# Mutational analysis of a minibinder against Dscam2

The target was the Down syndrome cell adhesion molecule-like protein Dscam2 from Araneoidea, possibly a single domain of it.

Target sequence: MTNEPSPKLDPECYDDYKDIPTNNQLPRVIQEPSVWEVWEGKTARLPCVAHGHPSPQYYWFRDTGGQLTLVDTVRKYSVVDGTLVIHKVSVADSGKYICFANNSVGEDKVDRLLRIRVPLKVEVVTTKRVVRSGEEVSLNCSMSTAPKSVVWVKDQRRIVPDHRIRRISQTHLKILVFQREDSGIYQCYVYNDWESSQAHVQLDLKEYLLNIRNCLSFDERTFDTVFENDIYNNEH

Starting binder sequence: MRRFRRRRRLSRGERAEVVAYVESALRSIVEERRRGRISRRDGDRFARAVLRWYARDYGLTPAERAEGEAIIAQ

Computed backbone of the complex, before any changes:
Amino acid sequence: MTNEPSPKLDPECYDDYKDIPTNNQLPRVIQEPSVWEVWEGKTARLPCVAHGHPSPQYYWFRDTGGQLTLVDTVRKYSVVDGTLVIHKVSVADSGKYICFANNSVGEDKVDRLLRIRVPLKVEVVTTKRVVRSGEEVSLNCSMSTAPKSVVWVKDQRRIVPDHRIRRISQTHLKILVFQREDSGIYQCYVYNDWESSQAHVQLDLKEYLLNIRNCLSFDERTFDTVFENDIYNNEH
Amino acid sequence: MRRFRRRRRLSRGERAEVVAYVESALRSIVEERRRGRISRRDGDRFARAVLRWYARDYGLTPAERAEGEAIIAQ
Repeated sequence: MTNEPSPKLDPECYDDYKDIPTNNQLPRVIQEPSVWEVWEGKTARLPCVAHGHPSPQYYWFRDTGGQLTLVDTVRKYSVVDGTLVIHKVSVADSGKYICFANNSVGEDKVDRLLRIRVPLKVEVVTTKRVVRSGEEVSLNCSMSTAPKSVVWVKDQRRIVPDHRIRRISQTHLKILVFQREDSGIYQCYVYNDWESSQAHVQLDLKEYLLNIRNCLSFDERTFDTVFENDIYNNEH
Repeated sequence: MRRFRRRRRLSRGERAEVVAYVESALRSIVEERRRGRISRRDGDRFARAVLRWYARDYGLTPAERAEGEAIIAQ
């Protein structure tokens, strides 16, 4: 009974036809992407597995503008079956790496470009958080890497610049004459090709709290007894 | 995404940069060999492979190749 289609099932034929190399062959690195992106703090694996007989030996070099330095495998680096493993990568690990695979017959080499990605962190920096009526205030969207776009939002509405609210640059919003309606939550949304992030700040109108106990000329030391009478909060 | 920049005609300045890069790479390999971080045999093989690849890819002149060989021989 034969259900092994196919040809795979005659042991004698399989033995006679097995594709086990009996000749020496120069190394040939298996095709892989040349550019590798890895998040900061993660492990990078730069492949260099090669065909070849005898089995190739592998060397990895860091290439800094033509200065080639053999990768030191005693720290966070190791080579496993031709793959360069870099643990807990940092931005300093970014750059060009060269793998050299060689055996008695010949050699092959490949270049790998490692790019370390840093999480997009955003912060809103302001000249002041409590702003007097009529004052100027600047908001800057500070970020860990250059953005592709930045969008400013106030109280969930996209800010449309005008004569008073100016977008000085992609990351800089300026309010020339602060008004009561400018109080609220300001957010900057930052986008790049693969992620977005945001930050916010609250701006408040500065109000003077006047001690109304002075109006009564009575025990005026306790601030807790001041009522919401706004004696001094005027237009200027 | 093309690695075909090597095909275009290089300016005199671009050519000098390629030659300087190749020579720097060869000297780096020789230094790693001198320090014993790579075996003498493997270092020689790597350096010659680098020179061969760049001679092909950038059309190094016989004089440029000879200078590369002189570096390797150090």

All structures and binding outcomes were computed, and none was checked by experiment.

## 1. R41H+R52Y

Comparison of R41H+R52Y with the reference, initially the starting binder, gave the reference a large advantage in predicted binding. Binder R41 had only grazed target N102, while binder R52 had formed a salt bridge with target E107 that tyrosine cannot make. The mutant had no reliable pose, and neither mutation could be singled out.

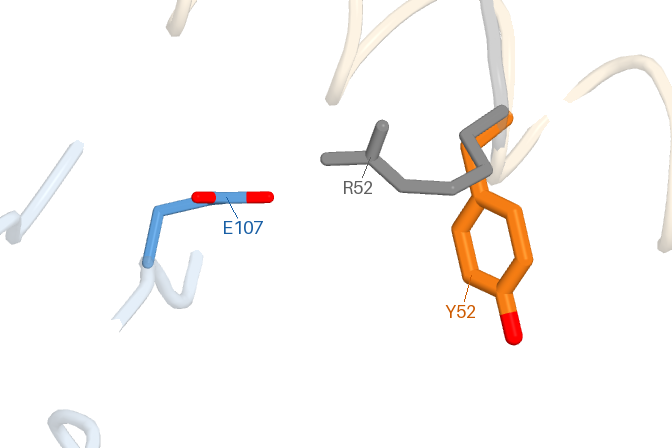
R52Y near target E107, with the old side chain in gray, the new one in orange and target residues in blue. Only one of the repeated predictions is pictured each time, with dashes for its possible hydrogen bonds; the discussion ignores those that don't recur across predictions.

## 2. R45V+F46D

R45V+F46D was predicted to render the binder far less potent than the reference. In helix 3, binder R45 had hydrogen-bonded to target N102 and the N103 and G106 backbone, and paired with E107. Binder F46 had rested on target F61, L68 and F100. No dependable pose emerged, plausibly because valine removed the polar network while aspartate brought charge to a hydrophobic patch.

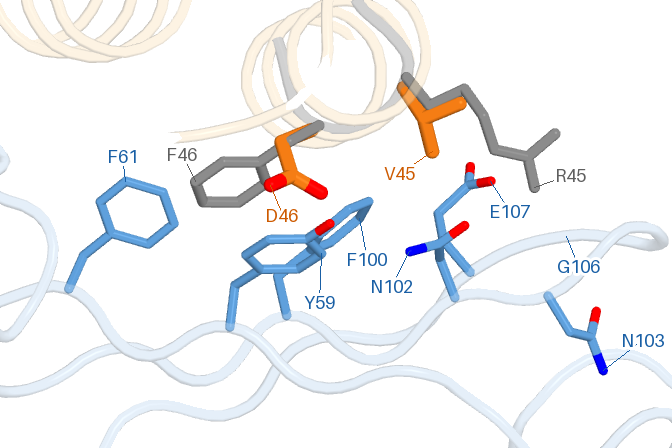
R45V and F46D, with target Y59, F61, F100, N102 and E107.

## 3. G13R+E17A

G13R+E17A did essentially nothing to predicted binding, and the reference was retained. Neither helix 2 position engaged the target consistently before or after mutation, which probably explained why the added positive charge was tolerated.

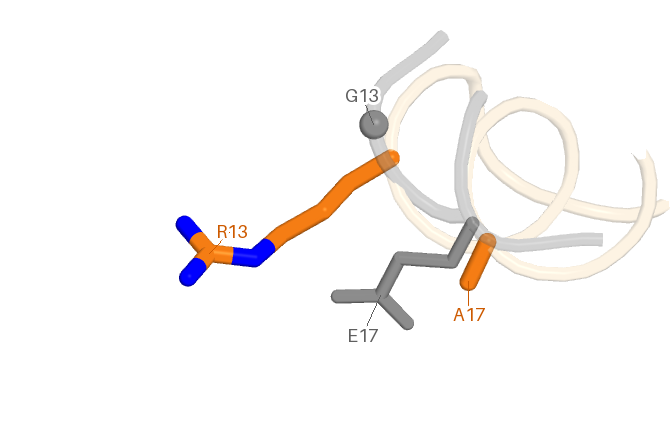
G13R and E17A, with no target residue close enough to draw.

## 4. S24P+R45M

With S24P+R45M, binding was expected to weaken sharply. Binder S24 had hydrogen-bonded to the target G66 backbone, whereas proline, which tends to distort helices, lay against target Q67. Binder M45 lacked the arginine's polar contacts and only brushed target Q57 and N102. The pose shifted, and binder Y21 lost its hydrogen bond to target D63.

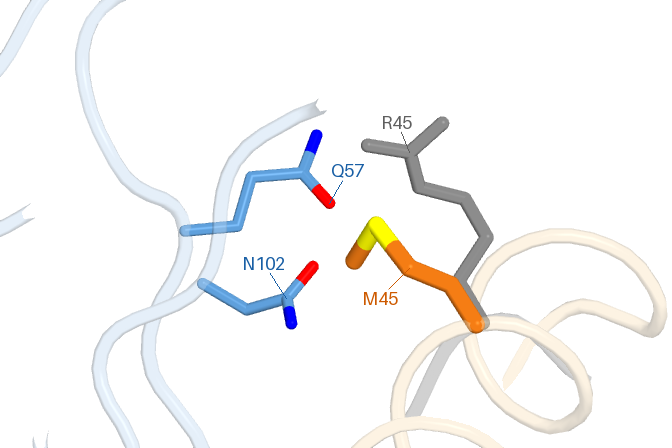
R45M beside target Q57 and N102.

## 5. A25S+R37Y

A25S+R37Y versus the reference came out in the reference's favor for predicted binding. Binder A25 had touched target L68 and shared a backbone hydrogen bond with G66. Serine instead met target Q67 and L68, bonding to the L68 backbone. In the binder loop, Y37 lost the arginine's slight contact with target L70 and D72. The shifted pose added contacts but separated binder E32 from target L70 and binder F46 from target F100, losses that may have outweighed the gains.

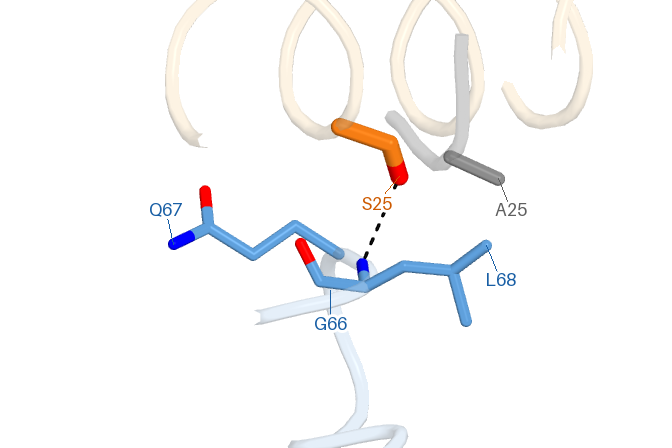
A25S with target G66, Q67 and L68.

## 6. S24A+E32Q

S24A+E32Q was predicted to make the binder less potent than the reference. Without a hydroxyl, binder A24 lost the hydrogen bond to target G66. Binder Q32 kept the glutamate's bond to the target L70 backbone, added one to L68 and leaned on T69. As the pose moved, binder I38 and R45 gained contacts, but binder F46 again left target F100, suggesting that extra polar contacts did not replace hydrophobic packing.

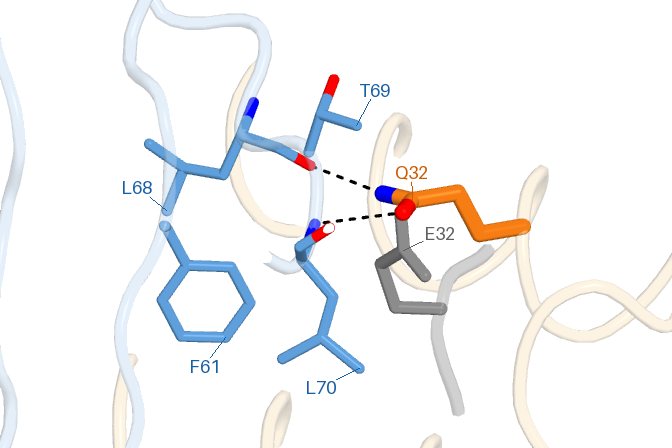
E32Q with target F61, L68, T69 and L70.

## 7. S24P+F46Y

S24P+F46Y greatly reduced predicted binding relative to the reference, and no credible pose was obtained. Proline again removed the binder serine that had bonded to target G66, while tyrosine added a hydroxyl to the ring that had contacted target F61, L68 and F100. Either helix distortion or a buried polar group could have been responsible.

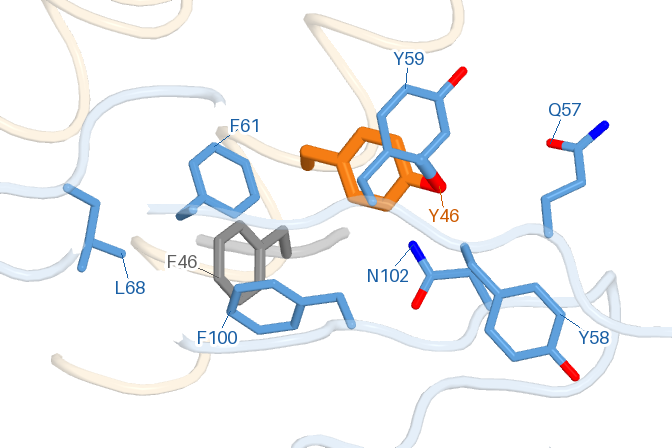
F46Y among target Y59, F61, L68 and F100.

## 8. S28W+R45L

With S28W+R45L, modelled binding weakened drastically. Binder S28 had sat close to a target strand, hydrogen-bonding to Q67 and the L68 backbone, where tryptophan was probably too large. Leucine could not reproduce the polar contacts of binder R45. The mutant's placement was uncertain, so both explanations remained inferences.

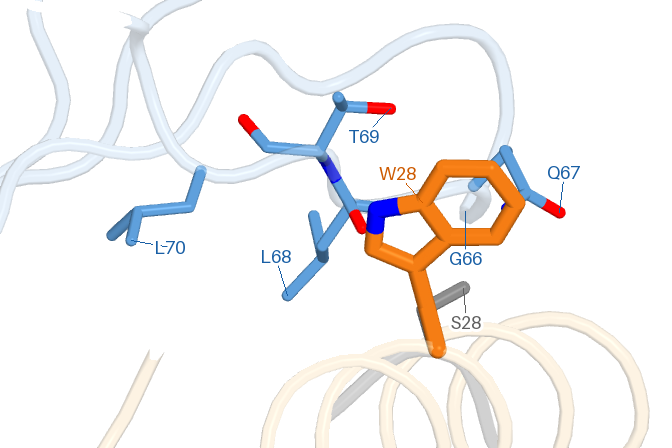
S28W beside the target stretch from G66 to L70.

## 9. A25Y+R37L

Against A25Y+R37L, the reference held a large advantage in predicted binding. No trustworthy pose was found. Binder R37 had been peripheral, whereas binder A25 had closely approached target G66 and L68, so crowding by tyrosine seemed the likelier cause.

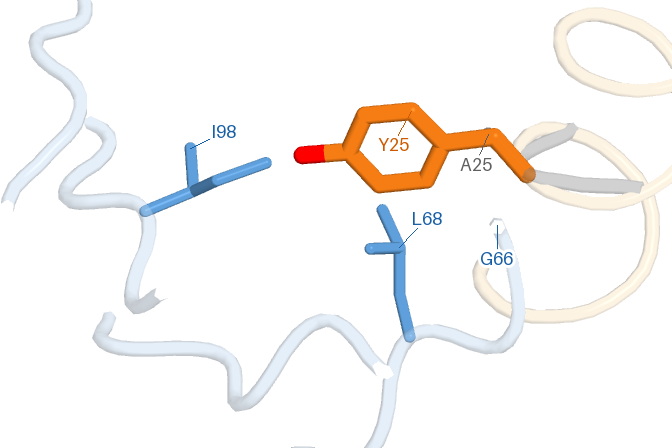
A25Y near target G66, L68 and I98.

## 10. I29Q+D42S

I29Q+D42S left the binder much less potent than the reference in the prediction. Binder I29 had covered target L68, and the polar glutamine lay against target F61 instead. Binder D42 had contacted and hydrogen-bonded to target Y59, but the shorter serine scarcely reached Y59 or N102. A new contact between binder A49 and target F100 apparently did not compensate.

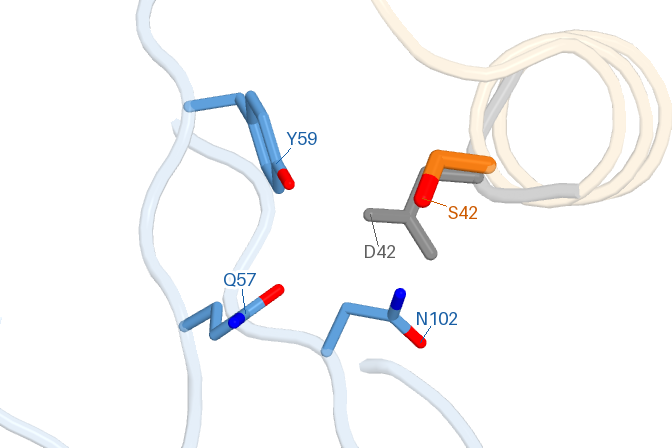
D42S with target Q57, Y59 and N102.

## 11. D42V+R52Y

D42V+R52Y reduced predicted binding relative to the reference. Binder V42 could not hydrogen-bond to target Y59 and hardly touched it, and binder Y52 retained only marginal contact with target E107. Polar interactions were thus lost at both sites, and their contributions could not be separated.

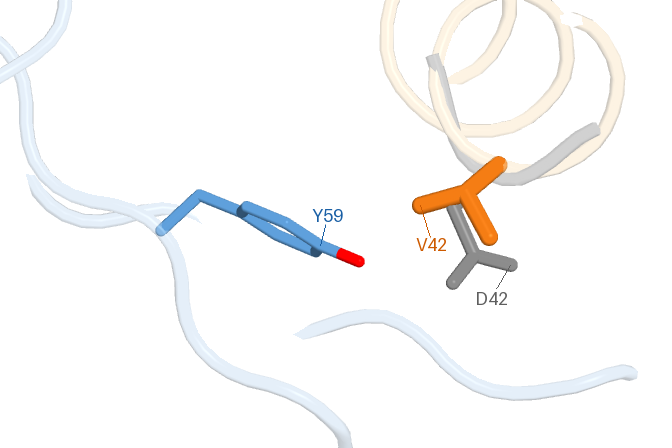
D42V beside target Y59.

## 12. A25Q+D42Y

With A25Q+D42Y, binding was expected to weaken greatly. Binder Q25 kept the alanine's contacts with target G66 and L68 and added a hydrogen bond to D63. Binder Y42 spread over target Y59, F100 and N102, and binder A49 reached target F100. However, the hydrogen bond to target Y59 disappeared, as did packing between binder E32 and target L70. The contacts did not readily explain so large a decline.

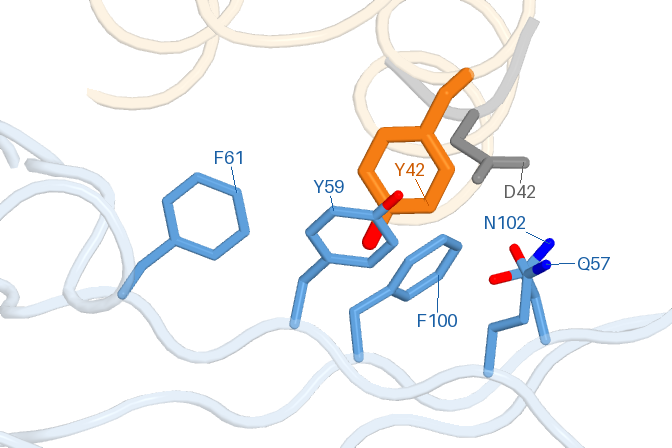
D42Y with target Y59, F61, F100 and N102.

## 13. R2S

R2S and the reference tied in predicted binding, and the mutation was not kept. This helix 1 position had no lasting target contact with either side chain. Added packing between binder R45 and target G106 brought no evident benefit.

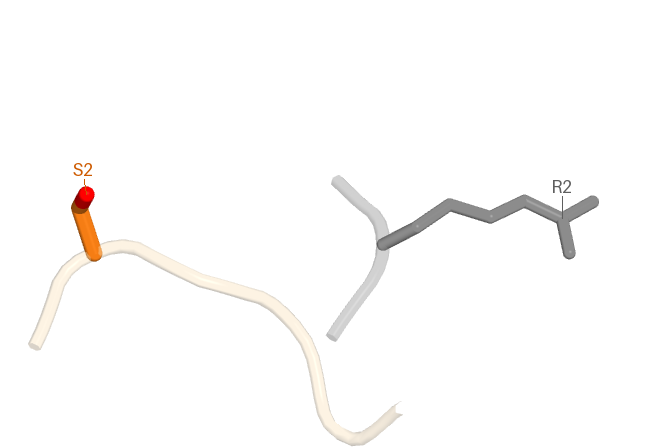
R2S, with no target residue within drawing distance.

## 14. R52K

R52K was predicted to leave the binder about as potent as the reference, which was retained. Lysine preserved the positive charge but lost the salt bridge to target E107 and made no other stable contact. That bridge therefore appeared dispensable, and its loss alone probably did not explain the R52Y mutants.

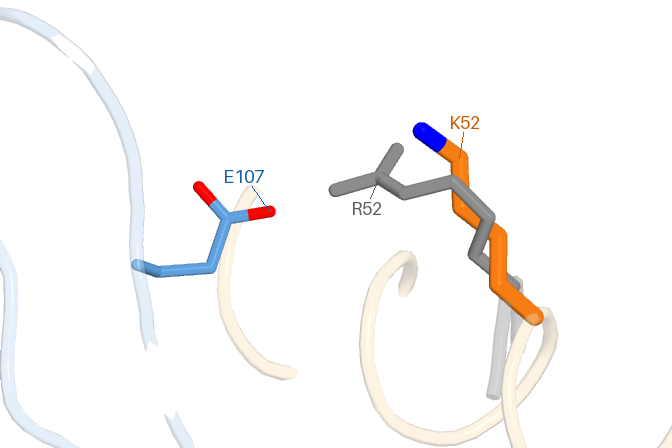
R52K near target E107.

## 15. V19S+G43A

V19S+G43A improved predicted binding, and this mutant became the reference. Neither binder position had persistent target contact before or after, so contacts did not explain the gain. Alanine favors helices more than glycine does and may have steadied helix 3, but its effect was not separated from that of V19S in helix 2.

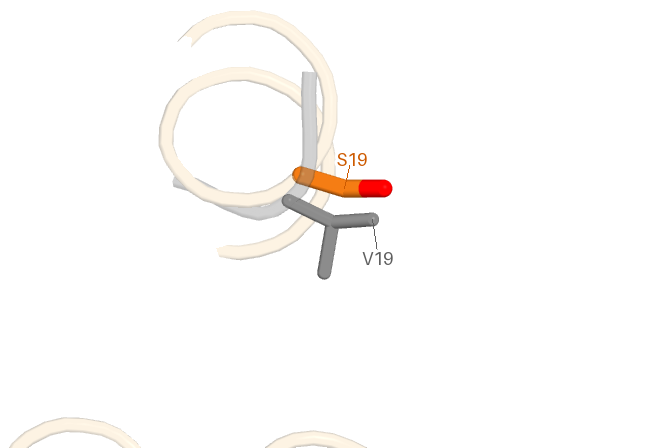
V19S, with no target residue near enough to show.

## 16. F46L

When F46L was applied to the new reference, predicted binding strengthened, and the mutation was carried forward. Binder F46 had contacted target F61, L68, I98 and F100, whereas leucine settled against Y59, L70 and F100. The pose shifted: binder S24 and A25 gave up their hydrogen bonds to target G66, binder S24 met target Q67, and binder Y21 gained packing on target L68 and I98. A smaller side chain that remained hydrophobic, unlike the earlier aspartate, may have let the helices seat more favorably.

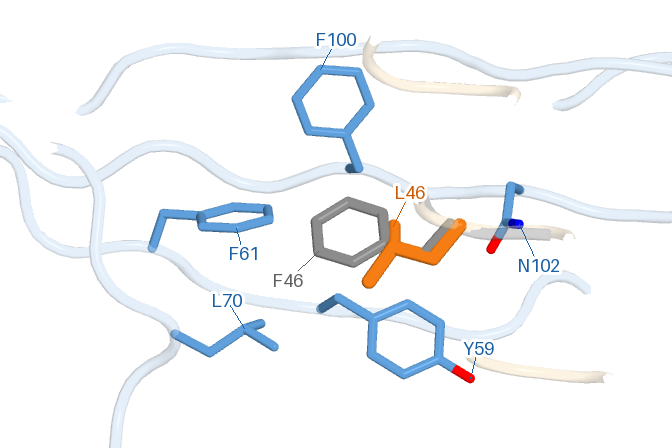
F46L with target Y59, F61, L70, F100 and N102.

## 17. V50Y+Y54W

V50Y+Y54W versus the reference, which now included F46L, strongly favored the reference in predicted binding. Binder V50 had nestled against target F61 and F100, but tyrosine contacted target K109 instead. Binder Y54 had lain on target F100 and K109, whereas tryptophan found no stable partner. The pose moved, separating binder Y21 from target I98 and binder I29 from target L70. The enlarged pair probably did not fit the hydrophobic patch.

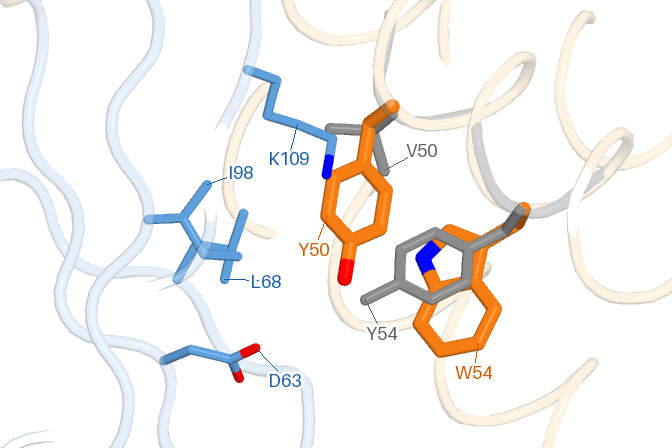
V50Y and Y54W, with target D63, L68, I98 and K109.

## 18. R2S+A25G

R2S+A25G was predicted to leave potency about equal to that of the reference and was not adopted. Binder position 2 again stayed off the interface. Glycine exchanged the packing of binder A25 on target F61 and L68 for a backbone hydrogen bond with L68. Binder L46 gained target F61, while binder Y21 lost target I98 and binder I29 lost target L70. These changes appeared to balance.

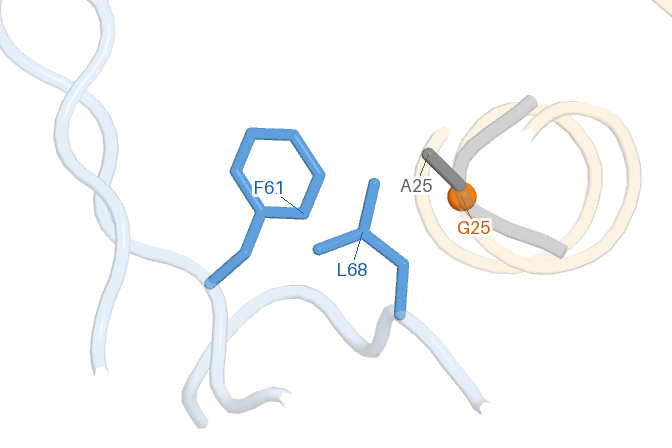
A25G with target F61 and L68.

## Final design

The best design carried V19S+G43A+F46L. Its interface was modelled with confidence, and its predicted binding was far better than that of the starting binder.

Final binder sequence: MRRFRRRRRLSRGERAEVSAYVESALRSIVEERRRGRISRRDADRLARAVLRWYARDYGLTPAERAEGEAIIAQ

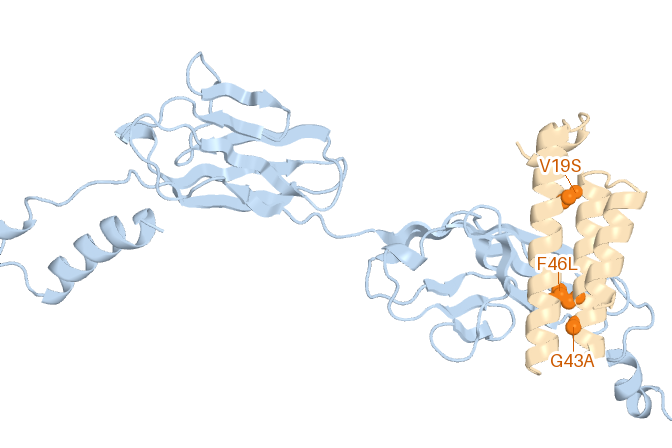
The final complex, with the target in pale blue, the binder in pale orange and the changed side chains as orange spheres.

## What the predictions favored

The predictions favored closely fitted hydrophobic coverage of target Y59, F61, L68, L70, I98 and F100. Binder I29, I38, L46 and V50 supplied aliphatic side chains, flanked by aromatic Y21, W53 and Y54, the last two also reaching target K109. Leucine in place of phenylalanine at position 46 was the only gain traced to a single mutation.

Along the target strand from Q67 to L70, the predictions favored small binder residues: S24 and S28, which hydrogen-bonded to the target backbone, and alanine or glycine at position 25. At the edges, binder Y21 hydrogen-bonded to target D63, and binder R37 and R52 paired with target D72 and E107, although the R52 bridge had seemed dispensable in the starting design. Every mutant that replaced binder D42 or R45 fared worse, but each carried a second mutation, and neither residue was among the final contacts.

Mostly on the evidence of paired mutations, the predictions disfavored proline at binder position 24, bulky residues at 25 and 28, added polarity at 29 and 46, and joint enlargement of 50 and 54. Changes away from the interface were tolerated, and V19S+G43A was beneficial, whereas new contacts alone did not ensure better predicted binding.